Questions and Answers on a Nanobody Against an Actinomycetota mRNA Interferase

The target is an mRNA interferase from Actinomycetota, a member of a family of toxins that cut messenger RNA; the sequence shown may be one domain of it.

Target sequence: MASELRRGSVLWAELDPVRGREQSGRRPVLVVAGDLYLEQADTLAIVVPATTNDRGWPNHVPLSGPGLTLPTRTLAMTEQPRTITRERLFDHAGMVDAATMREVDRWLRDFLGLAGA

The binder is a nanobody, a single antibody domain that usually grips its target with three loops, CDR1, CDR2 and CDR3.

Starting binder sequence: QVQLQESGGGLVQPGGSLRLSCSASGSISSNYRVGWYRQALGKQRELVANIISSGITYYIDSVKGRFTISRDNAKNMVYLQMNSLKPEDTAVYFCNAALRRDPYSGNFDDYWGQGTQVTVSS

The two are predicted to dock like this:
């Protein structure tokens, strides 16, 4: 059962209200917080929002994994990590596979300046 | 379409316990979020706790450790166990359900019950 809130979970979330160029509305999010964070900060999650608008940017990583219930091709926008409260979560849509997470991790490491990590 | 009905409210002394129930009529999928909200006299309605179909829960700080939300999918029931009740918990408590409108979008419909009064008084 891939229903737990873990790194790699995909859920629908409400991202209103927003500021500036933040992504808004009810959309899929990919959990990128680690297990220790999720255990310790039990009201929060660090996520990246996802979009169906494929503009060909290499840092927009397609979500892939067995059991994902997303109806259309959906891409994680790895440049927009965001902390949200778990209050915003609606619906669990499955888990991404390890290859997807490795690609997401590569982009997050670059954007967060975590050289060698 | 879903209709929600709360029960289990009443008058209780400080430190006491109540268990609120919310029954849902109609077809419910596993892809919904159910929550309890409360509204005290003269105040805005506020979230108390919610639970999504996968069992992930959220509580506001003022009730954390005292209240427990749970669900029984076989009975189409959601519960709020309220322990160590305080006068500040006095309010009308409402059940809310957010259900996916269709499988192809992030659109959800919100449904609300009529509310049940909880009064904590010595």
């Amino acid at each position: 059962m891939a229903s737990e809130l873990r790194r790699g979970s995909v859920l629908w979330a409400e991202l209103d209200p927003v500021r500036g160029r933040e992504q808004s509305g009810r959309r899929p999010v990919l959990v990128v917080a680690g297990d220790l964070y999720l255990e310790q900060a039990d009201t929060l999650a660090i996520v990246v929002p996802a979009t169906t608008n494929d503009r060909g940017w290499p840092n927009h990583v397609p979500l892939s994994g067995p059991g994902l219930t997303l109806p259309t091709r959906t891409l994680a926008m790895t440049e927009q990590p965001r902390t949200i409260t778990r209050e915003r979560l609606f619906d669990h849509a499955g888990m991404v596979d390890a290859a997807t997470m490795r690609e997401v991790d590569r982009w997050l490491r670059d954007f967060l300046g975590l050289a060698g990590a | 379409q879903v209709q929600l009905q709360e029960s289990g409210g009443g008058l209780v002394q400080p430190g006491g316990s109540l268990r609120l129930s919310c029954s849902a009529s109609g077809s419910i999928s596993s892809n919904y979020r159910v929550g309890w909200y409360r509204q005290a006299l003269g105040k805005q309605r506020e979230l108390v706790a919610n639970i999504i179909s996968s069992g992930i829960t959220y509580y506001i700080d003022s009730v954390k450790g005292r209240f427990t939300i749970s669900r029984d999918n076989a009975k189409n029931m959601v519960y709020l166990q309220m322990n160590s009740l305080k006068p500040e918990d006095t309010a009308v408590y409402f059940c809310n359900a957010a259900l996916r409108r269709d499988p192809y979008s992030g659109n959800f419909d919100d449904y609300w019950g009529q509310g049940t009064q909880v009064t904590v008084s010595s």

Residues are numbered in order along each chain as shown. The target site considered here combines strand residues (Leu11, Trp12, Glu14, Arg26, Thr85, Phe90, Asp91, His92, Ala93), the helix residues Arg86 and Glu87, and loop residues (Ala2 to Leu5, Asp42, Thr43, Thr69, Pro71, Leu89). It is a mixed surface, with greasy and aromatic patches beside both acidic and basic groups.

Structures and outcomes alike are computed, not measured: every verdict on binding rests on how a structure prediction model judged the modelled interface. For the starting binder, the model settles on no reliable placement against the target, so its contacts cannot be described. It serves as the first current lead.

1. True or false: p.Ile56Lys in CDR2 with p.Tyr104Thr in CDR3 makes the starting binder a weaker binder of the target? True; the variant is predicted to bind less well, and the starting binder remains the current lead. The first substitution puts a positive charge where there was a greasy side chain, and the second exchanges a large aromatic ring for a small polar group. Neither the old nor the new complex has a trustworthy pose, so no contact explains the drop, and the two effects cannot be separated.

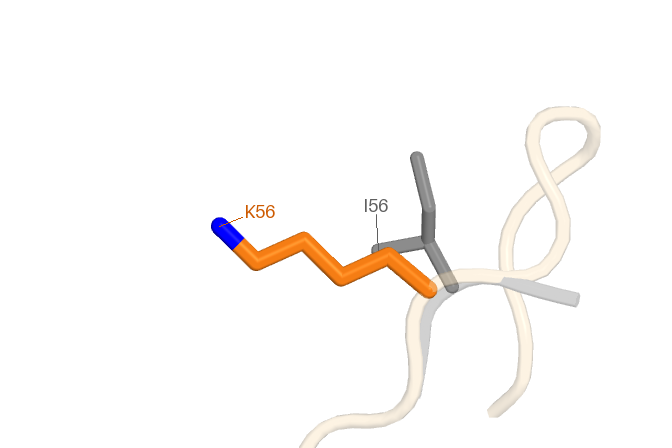
Close-up of p.Ile56Lys, with the old binder laid onto the new pose, the old side chain gray and the new one orange; no target residue (blue elsewhere) is close enough to be drawn. The close-ups each come from a single predicted structure, whose polar contacts are dashed; the description keeps to bonds found in a majority of the models.

2. Does combining p.Tyr104Phe and p.Ser105Gly, neighbors in CDR3, leave predicted binding unchanged? No, predicted binding goes down, and the starting binder stays in place. Phenylalanine keeps the ring of tyrosine but loses its hydroxyl, while glycine removes the serine side chain and usually makes a loop more flexible. With both placements uncertain, the contacts are silent on which change matters.

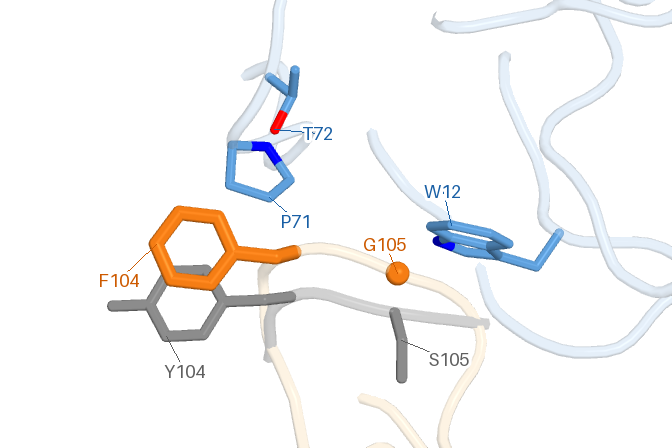
Close-up of p.Tyr104Phe and p.Ser105Gly, with target residues Trp12, Pro71 and Thr72 drawn.

3. Suppose p.Asn31Tyr in CDR1 and p.Ser54Leu in CDR2 were present together. Would this binder become a poorer binder of the target? Yes, a poorer one by prediction, so the current lead does not change. Both substitutions replace a small polar side chain with a larger one, aromatic at position 31 and aliphatic at position 54. Extra bulk can add contact or get in the way, but without a dependable pose there is no telling which happens here.

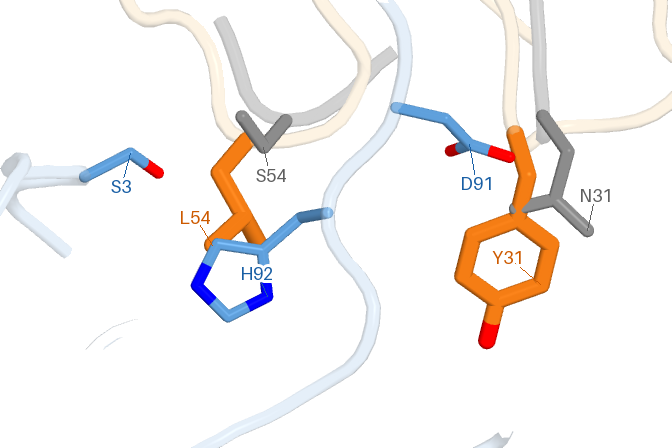
Close-up of p.Ser54Leu and p.Asn31Tyr, with target residues Ser3, Asp91 and His92 drawn.

4. Does the variant with p.Asn31Ile and p.Arg33Leu, both in CDR1, represent an improvement in binding to the target? No, it is a predicted regression, and the starting binder is kept. The pair makes the loop greasier: isoleucine cannot hydrogen bond through its side chain as asparagine can, and leucine lacks arginine's positive charge. Which loss counts is unknown, as neither complex is placed with confidence.

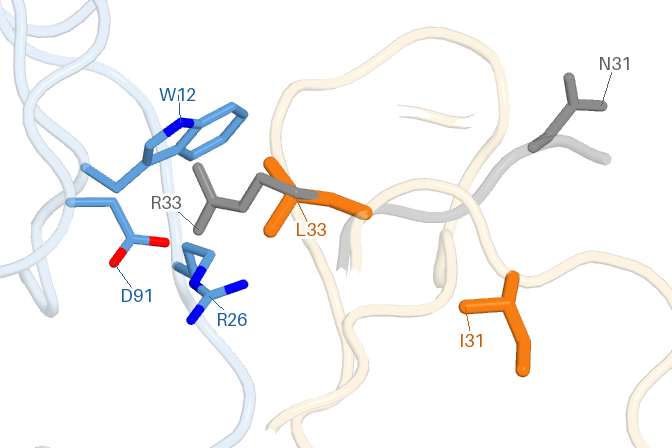
Close-up of p.Arg33Leu and p.Asn31Ile, with the old binder laid onto the new pose and target residues Trp12, Arg26 and Asp91 drawn.

5. True or false: p.Ile56Leu in CDR2, joined by p.Ala98Arg and p.Asn107Asp in CDR3, makes the binder a weaker binder of the target? True, it is predicted to be weaker, and the starting binder carries on. The first substitution only moves a branch within a greasy side chain. The others add a positive charge at position 98 and a negative one at position 107. The verdict belongs to the trio, and no reliable contacts exist to divide it.

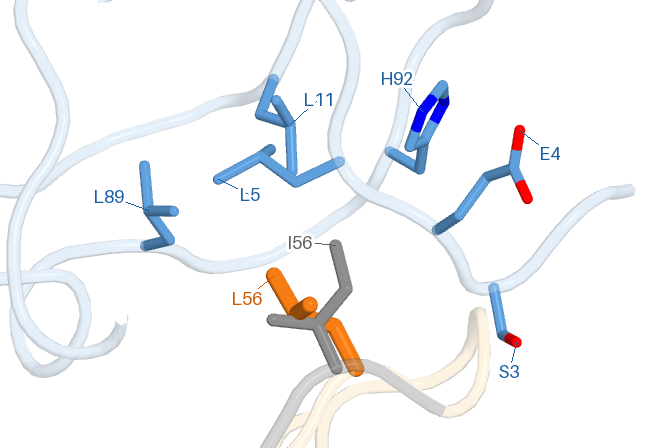
Close-up of p.Ile56Leu, with target residues Ser3, Glu4, Leu5, Leu11, Leu89 and His92 drawn.

6. Does adding p.Ile52Leu in CDR2 with p.Arg100Tyr and p.Pro103Gly in CDR3 leave predicted binding unchanged? No, it goes down, and the current lead is still the starting binder. Position 52 stays greasy, position 100 trades a charge for an aromatic ring, and position 103 exchanges rigid proline for flexible glycine. The model is sure of neither placement, so the cause stays open.

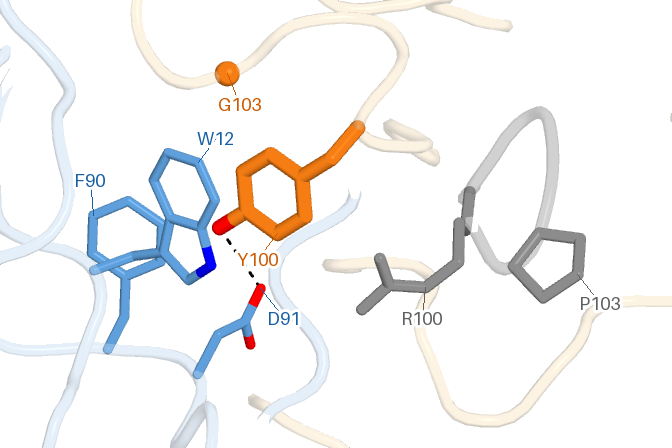
Close-up of p.Arg100Tyr and p.Pro103Gly, with the old binder laid onto the new pose and target residues Trp12, Phe90 and Asp91 drawn.

7. Suppose p.Tyr58Leu in CDR2 were present with p.Ala98Leu and p.Ser105Asp in CDR3. Would this binder become a poorer binder of the target? Yes, a poorer one is predicted, and the starting binder is retained. Position 58 loses its aromatic ring, position 98 gains greasy bulk, and position 105 gains a negative charge. Any of the three could be responsible; no firm contact points to one.

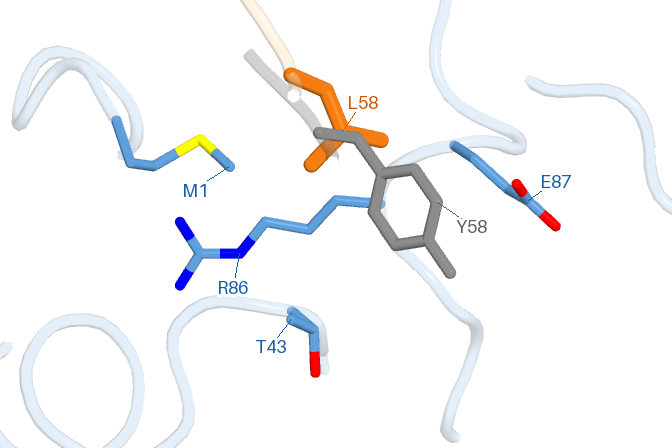
Close-up of p.Tyr58Leu, with target residues Met1, Thr43, Arg86 and Glu87 drawn.

8. Does the variant with p.Tyr32Ser in CDR1, p.Tyr58Phe in CDR2 and p.Asn107Asp in CDR3 represent an improvement in binding to the target? No; predicted binding is neither better nor worse, and the starting binder stays the current lead. Position 32 loses a large ring, position 58 loses only a hydroxyl, and position 107 becomes negatively charged. The effects may be small or may cancel, and the uncertain poses cannot say.

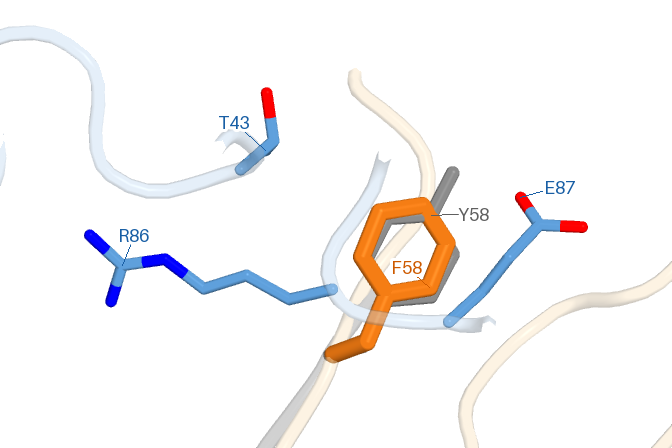
Close-up of p.Tyr58Phe, with target residues Thr43, Arg86 and Glu87 drawn.

9. True or false: p.Tyr32Ser in CDR1 with p.Ser54Ala and p.Tyr58Phe in CDR2 makes the binder a weaker binder of the target? False; it is predicted to become a far stronger one, and this variant is the new current lead. The model now commits to a pose. In it, Phe58 lies against the target's Thr43, Arg86 and Glu87, while Ser32 comes only lightly near Asp91 and Ala54 near Glu4. Compared with the previous variant, p.Ser54Ala is present and p.Asn107Asp absent, so that exchange separates the two results, though not which half of it matters.

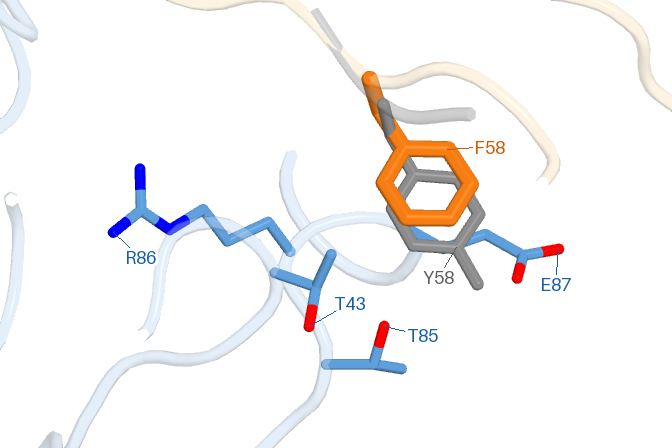
Close-up of p.Tyr58Phe, with target residues Thr43, Thr85, Arg86 and Glu87 drawn.

10. Does placing p.Arg33Leu in CDR1 and p.Ser105Asp in CDR3 on the current lead leave predicted binding unchanged? No, it falls sharply, and the lead is kept. Before the change, the side chain of Arg33 hydrogen bonds to the backbone of the target's Glu87 and Leu89 and rests on Phe90; Ser105 only grazes Trp12. Afterward the dependable pose is gone. A likely contributor is that leucine's side chain cannot form hydrogen bonds, although position 105 changes too.

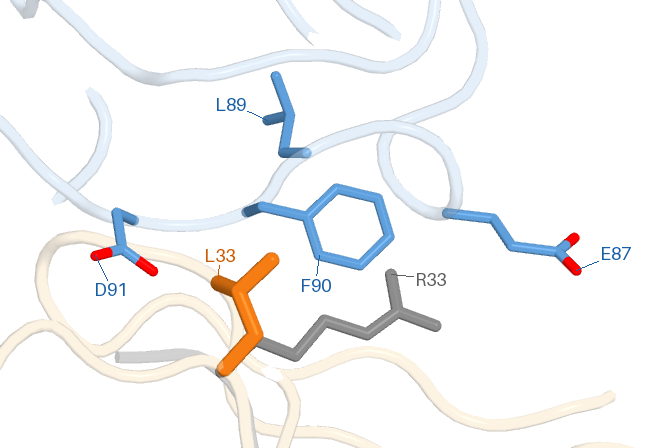
Close-up of p.Arg33Leu, with the variant laid onto the earlier design's pose and target residues Glu87, Leu89, Phe90 and Asp91 drawn.

11. Suppose p.Ser32Tyr and p.Arg33Gly, side by side in CDR1, were present. Would this binder become a poorer binder of the target? Yes, a much poorer one is predicted, and the current lead holds. The first substitution restores the starting tyrosine in place of a serine that has only light contact with Asp91. The second deletes the arginine side chain that bonds to the backbone of Glu87 and Leu89 and covers Phe90. No reliable pose survives, perhaps because glycine has no side chain to make those contacts, but the pair is not separated.

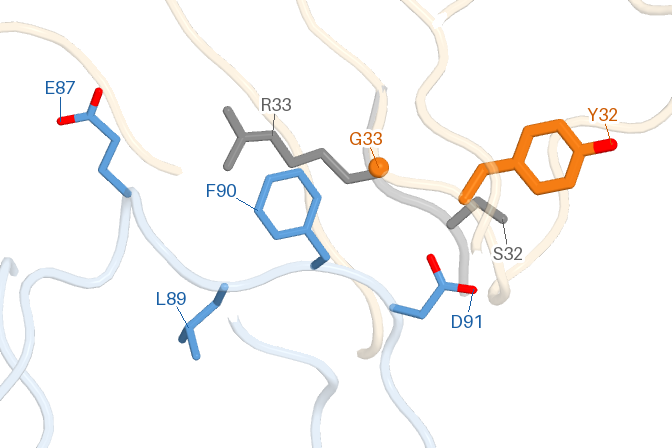
Close-up of p.Arg33Gly and p.Ser32Tyr, with the variant laid onto the earlier design's pose and target residues Glu87, Leu89, Phe90 and Asp91 drawn.

12. Does the variant with p.Gly55Ser in CDR2 and p.Phe108His in CDR3 represent an improvement in binding to the target? No, it is a large predicted regression, and the current lead stays. Ser55 gains a side-chain hydrogen bond to the backbone of the target's Ser3, where Gly55 had only slight contact with Ser3 and Glu4. Phe108, however, had lain against Trp12, Arg26, Phe90 and Asp91; His108 keeps Phe90 and hydrogen bonds to Asp91. Elsewhere, Gly106 loses a backbone hydrogen bond with Arg26. Histidine is smaller and more polar than phenylalanine, which may suit this partly aromatic patch less well.

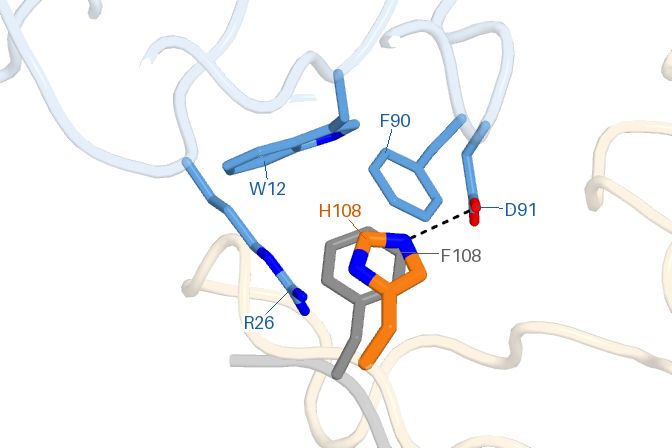
Close-up of p.Phe108His, with target residues Trp12, Arg26, Phe90 and Asp91 drawn.

13. True or false: p.Ile52Val and p.Gly55His in CDR2, with p.Ala98Tyr in CDR3, makes the binder a weaker binder of the target? True, much weaker by prediction, so the lead is unchanged. Ile52 had nestled against the target's Leu89, Phe90, Asp91 and His92, Ala98 had touched Phe90, and Gly55 had come slightly near Ser3 and Glu4. None of this persists in a reliable pose. Valine is a little smaller than isoleucine and may cover less of the surface, but two other positions change as well.

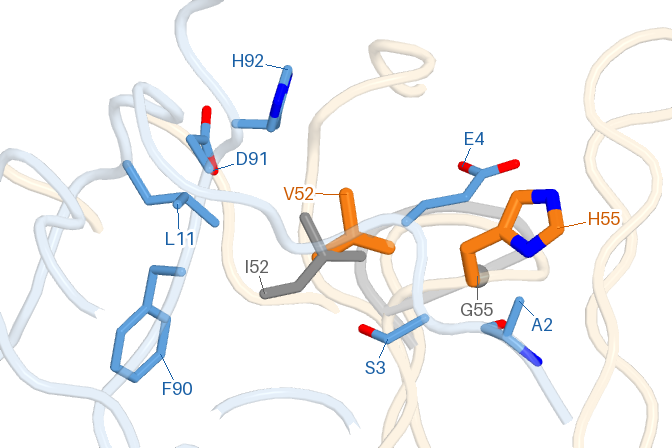
Close-up of p.Ile52Val and p.Gly55His, with the variant laid onto the earlier design's pose and target residues Ala2, Ser3, Glu4, Leu11, Phe90, Asp91 and His92 drawn.

14. Does making p.Phe58Tyr in CDR2 and p.Ala98Arg in CDR3 leave predicted binding unchanged? No, predicted binding goes up, and this variant becomes the current lead. Tyr58, the starting residue restored, meets the same Thr43, Arg86 and Glu87 as Phe58 did. Arg98 keeps Ala98's contact with Phe90 and adds a salt bridge with Glu14. Arg33 also gains a backbone hydrogen bond with Phe90, while Phe108 gives up Trp12 and Asp91 and touches Glu14. The attraction between Arg98 and Glu14 offers a plausible reason, not a proven one.

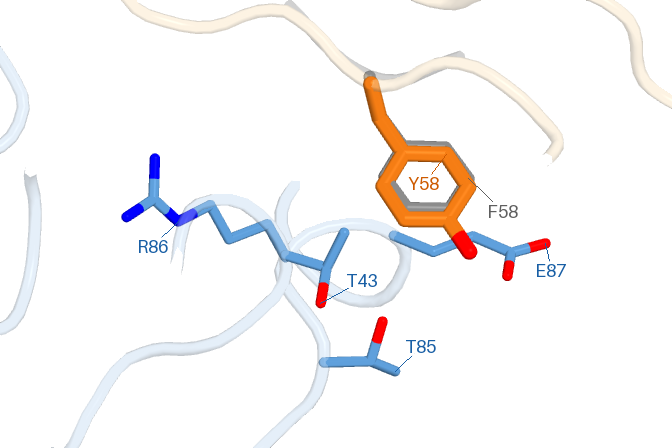
Close-up of p.Phe58Tyr, with target residues Thr43, Thr85, Arg86 and Glu87 drawn.

15. Suppose p.Gly55Ser in CDR2 and p.Tyr104Ser in CDR3 were present. Would this binder become a poorer binder of the target? No, a better one is predicted, and it takes over as the current lead. The edited positions do not show why: Ser55 has no lasting contact, where Gly55 lightly met Leu5, and Ser104 only skims Pro71, which Tyr104 had covered. Arg98 now sits near the like-charged Arg26, which should not help. Arg100 leaves Trp12 and Phe90 but hydrogen bonds to Thr69, including its backbone, and those new polar contacts may contribute.

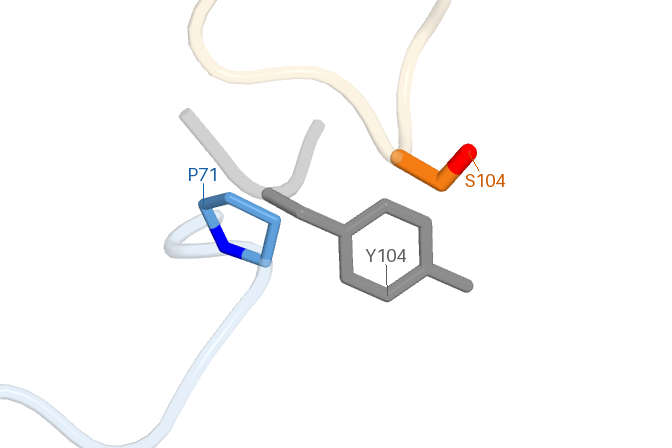
Close-up of p.Tyr104Ser, with the old binder laid onto the new pose and target residue Pro71 drawn.

16. Does the variant with p.Ser53Thr and p.Tyr58Trp, both in CDR2, represent an improvement in binding to the target? No, a regression is predicted, and the current lead remains. Thr53 still touches the target's Ser3 but loses the side-chain hydrogen bond that Ser53 made to its backbone. Trp58 gains a hydrogen bond to Thr85 and keeps Arg86 and Glu87, but gives up Thr43. The lost bond at Ser3 may outweigh the gain, though the two substitutions are not tested apart.

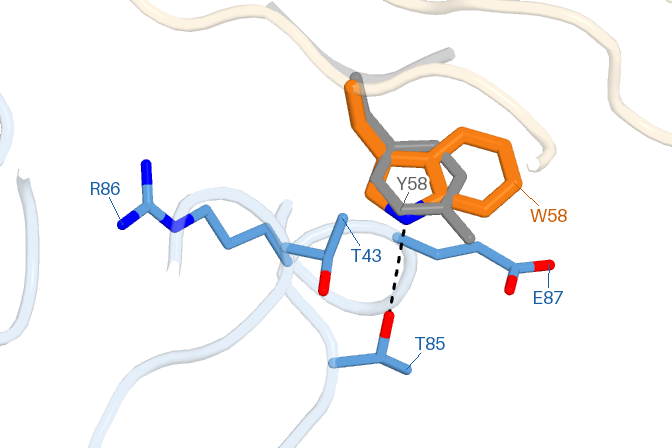
Close-up of p.Tyr58Trp, with target residues Thr43, Thr85, Arg86 and Glu87 drawn.

17. True or false: p.Ser53Glu, p.Ser55Asn and p.Ile56Gly, all in CDR2, makes the binder a weaker binder of the target? True, far weaker by prediction, and the lead does not move. Ser53 had bonded to the backbone of Ser3, and Ile56 had lain against Glu4 and Leu5, while Ser55 had no steady partner. The reliable pose disappears. Glycine offers no side chain to cover Glu4 and Leu5, which may be part of the cause.

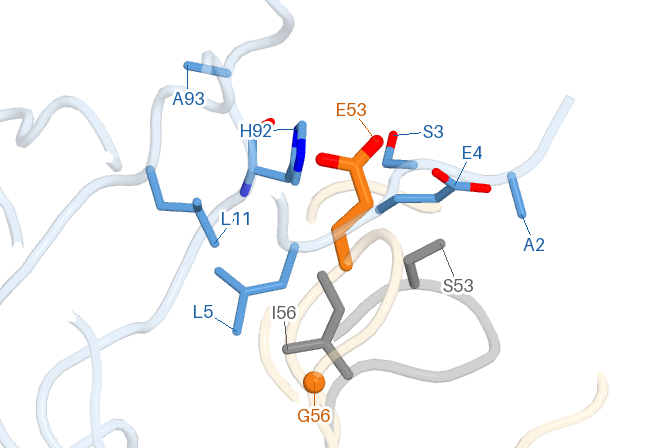
Close-up of p.Ile56Gly and p.Ser53Glu, with the variant laid onto the earlier design's pose and target residues Ala2, Ser3, Glu4, Leu5, Leu11, His92 and Ala93 drawn.

18. Does introducing p.Arg33Asn in CDR1 and p.Tyr58Trp in CDR2 leave predicted binding unchanged? No, it drops a long way, and the current lead is kept. Arg33 had rested on the target's Phe90 and shared a backbone hydrogen bond with it, and Tyr58 had met Thr43, Arg86 and Glu87. No dependable placement remains. Asparagine is shorter than arginine and uncharged, so it may cover Phe90 less well, but the tryptophan could also contribute.

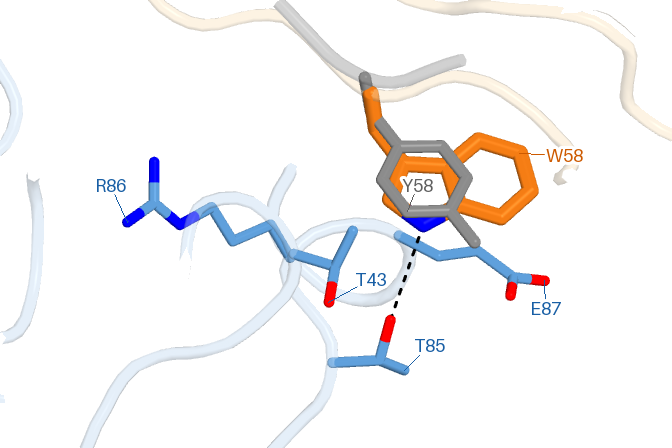
Close-up of p.Tyr58Trp, with target residues Thr43, Thr85, Arg86 and Glu87 drawn.

19. Suppose p.Ser32Arg in CDR1 were present with p.Ile52Val and p.Ser53Tyr in CDR2. Would this binder become a poorer binder of the target? Yes, a far poorer one is predicted, and the current lead stands. Ser32 had made slight contact with Phe90 and Asp91, Ile52 had covered Leu89 and Phe90, and Ser53 had bonded to the backbone of Ser3. All are lost with the reliable pose. Tyrosine is much larger than serine and may not fit beside Ser3, though three changes share the result.

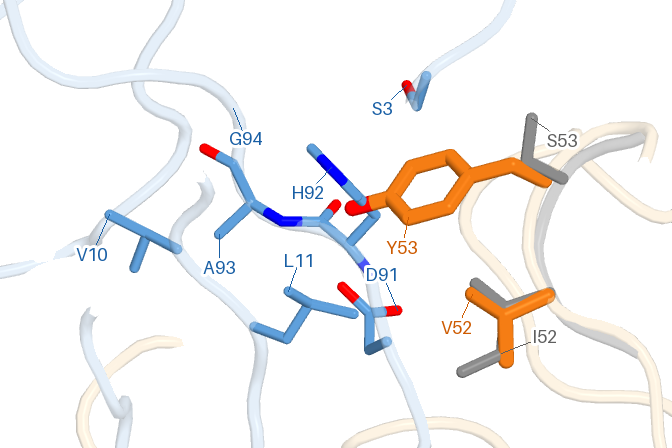
Close-up of p.Ile52Val and p.Ser53Tyr, with the variant laid onto the earlier design's pose and target residues Ser3, Val10, Leu11, Asp91, His92, Ala93 and Gly94 drawn.

The best design overall is the one that gained p.Gly55Ser and p.Tyr104Ser. It differs from the starting binder by p.Tyr32Ser, p.Ser54Ala, p.Gly55Ser, p.Ala98Arg and p.Tyr104Ser, and it is predicted to bind far better, with a confidently modelled interface.

Final binder sequence: QVQLQESGGGLVQPGGSLRLSCSASGSISSNSRVGWYRQALGKQRELVANIISASITYYIDSVKGRFTISRDNAKNMVYLQMNSLKPEDTAVYFCNARLRRDPSSGNFDDYWGQGTQVTVSS

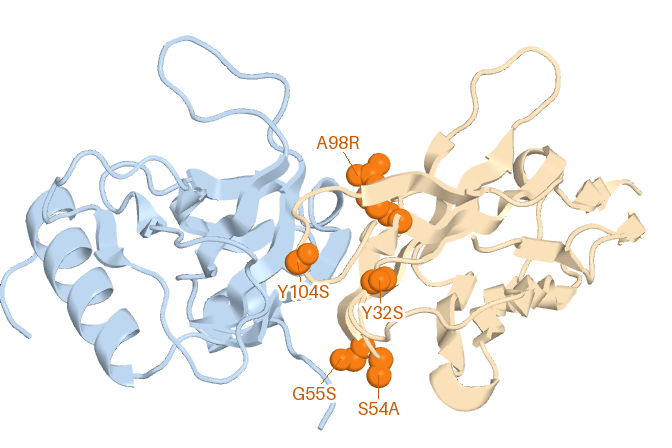
The whole final complex, with the target pale blue, the binder pale orange and the side chains that differ from the start shown as orange spheres.

What does this target want from a binder? In CDR1, the predictions favor arginine at position 33, against Phe90; leucine, glycine and asparagine there all appear in losing variants, always with another change. Asn31 meets Ser3 and His92 in the final model, and its tyrosine and isoleucine replacements also fared worse in company.

In CDR2, they favor isoleucine at position 52, over Leu89 and Phe90, and at position 56, over Glu4 and Leu5. Even leucine or valine at 52, and leucine at 56, came with losses. Position 53 favors a small serine bonded to the backbone of Ser3; threonine, glutamate and tyrosine are best avoided. Position 58 favors a tyrosine or phenylalanine ring by Thr43, Arg86 and Glu87, with less support for leucine or tryptophan.

In CDR3, Phe108 covers Trp12, Phe90 and Asp91, and histidine is a doubtful replacement. Arg100 hydrogen bonds to Thr69 and forms a salt bridge with Asp91. Arginine at 98 is favored only in the later background: it failed in an earlier combination, and in the final model it rests on Phe90 near the like-charged Arg26. Serine at 104 likewise succeeded only later, without a clear contact to explain it.

Leu47 against Glu87, and the salt bridges from Lys64 to Asp42 and from Asp110 to Arg26, also support the final model, but no substitution tests them. Because every variant changes at least two residues, these are leanings to check one position at a time, and only an experiment can show whether the binder truly binds.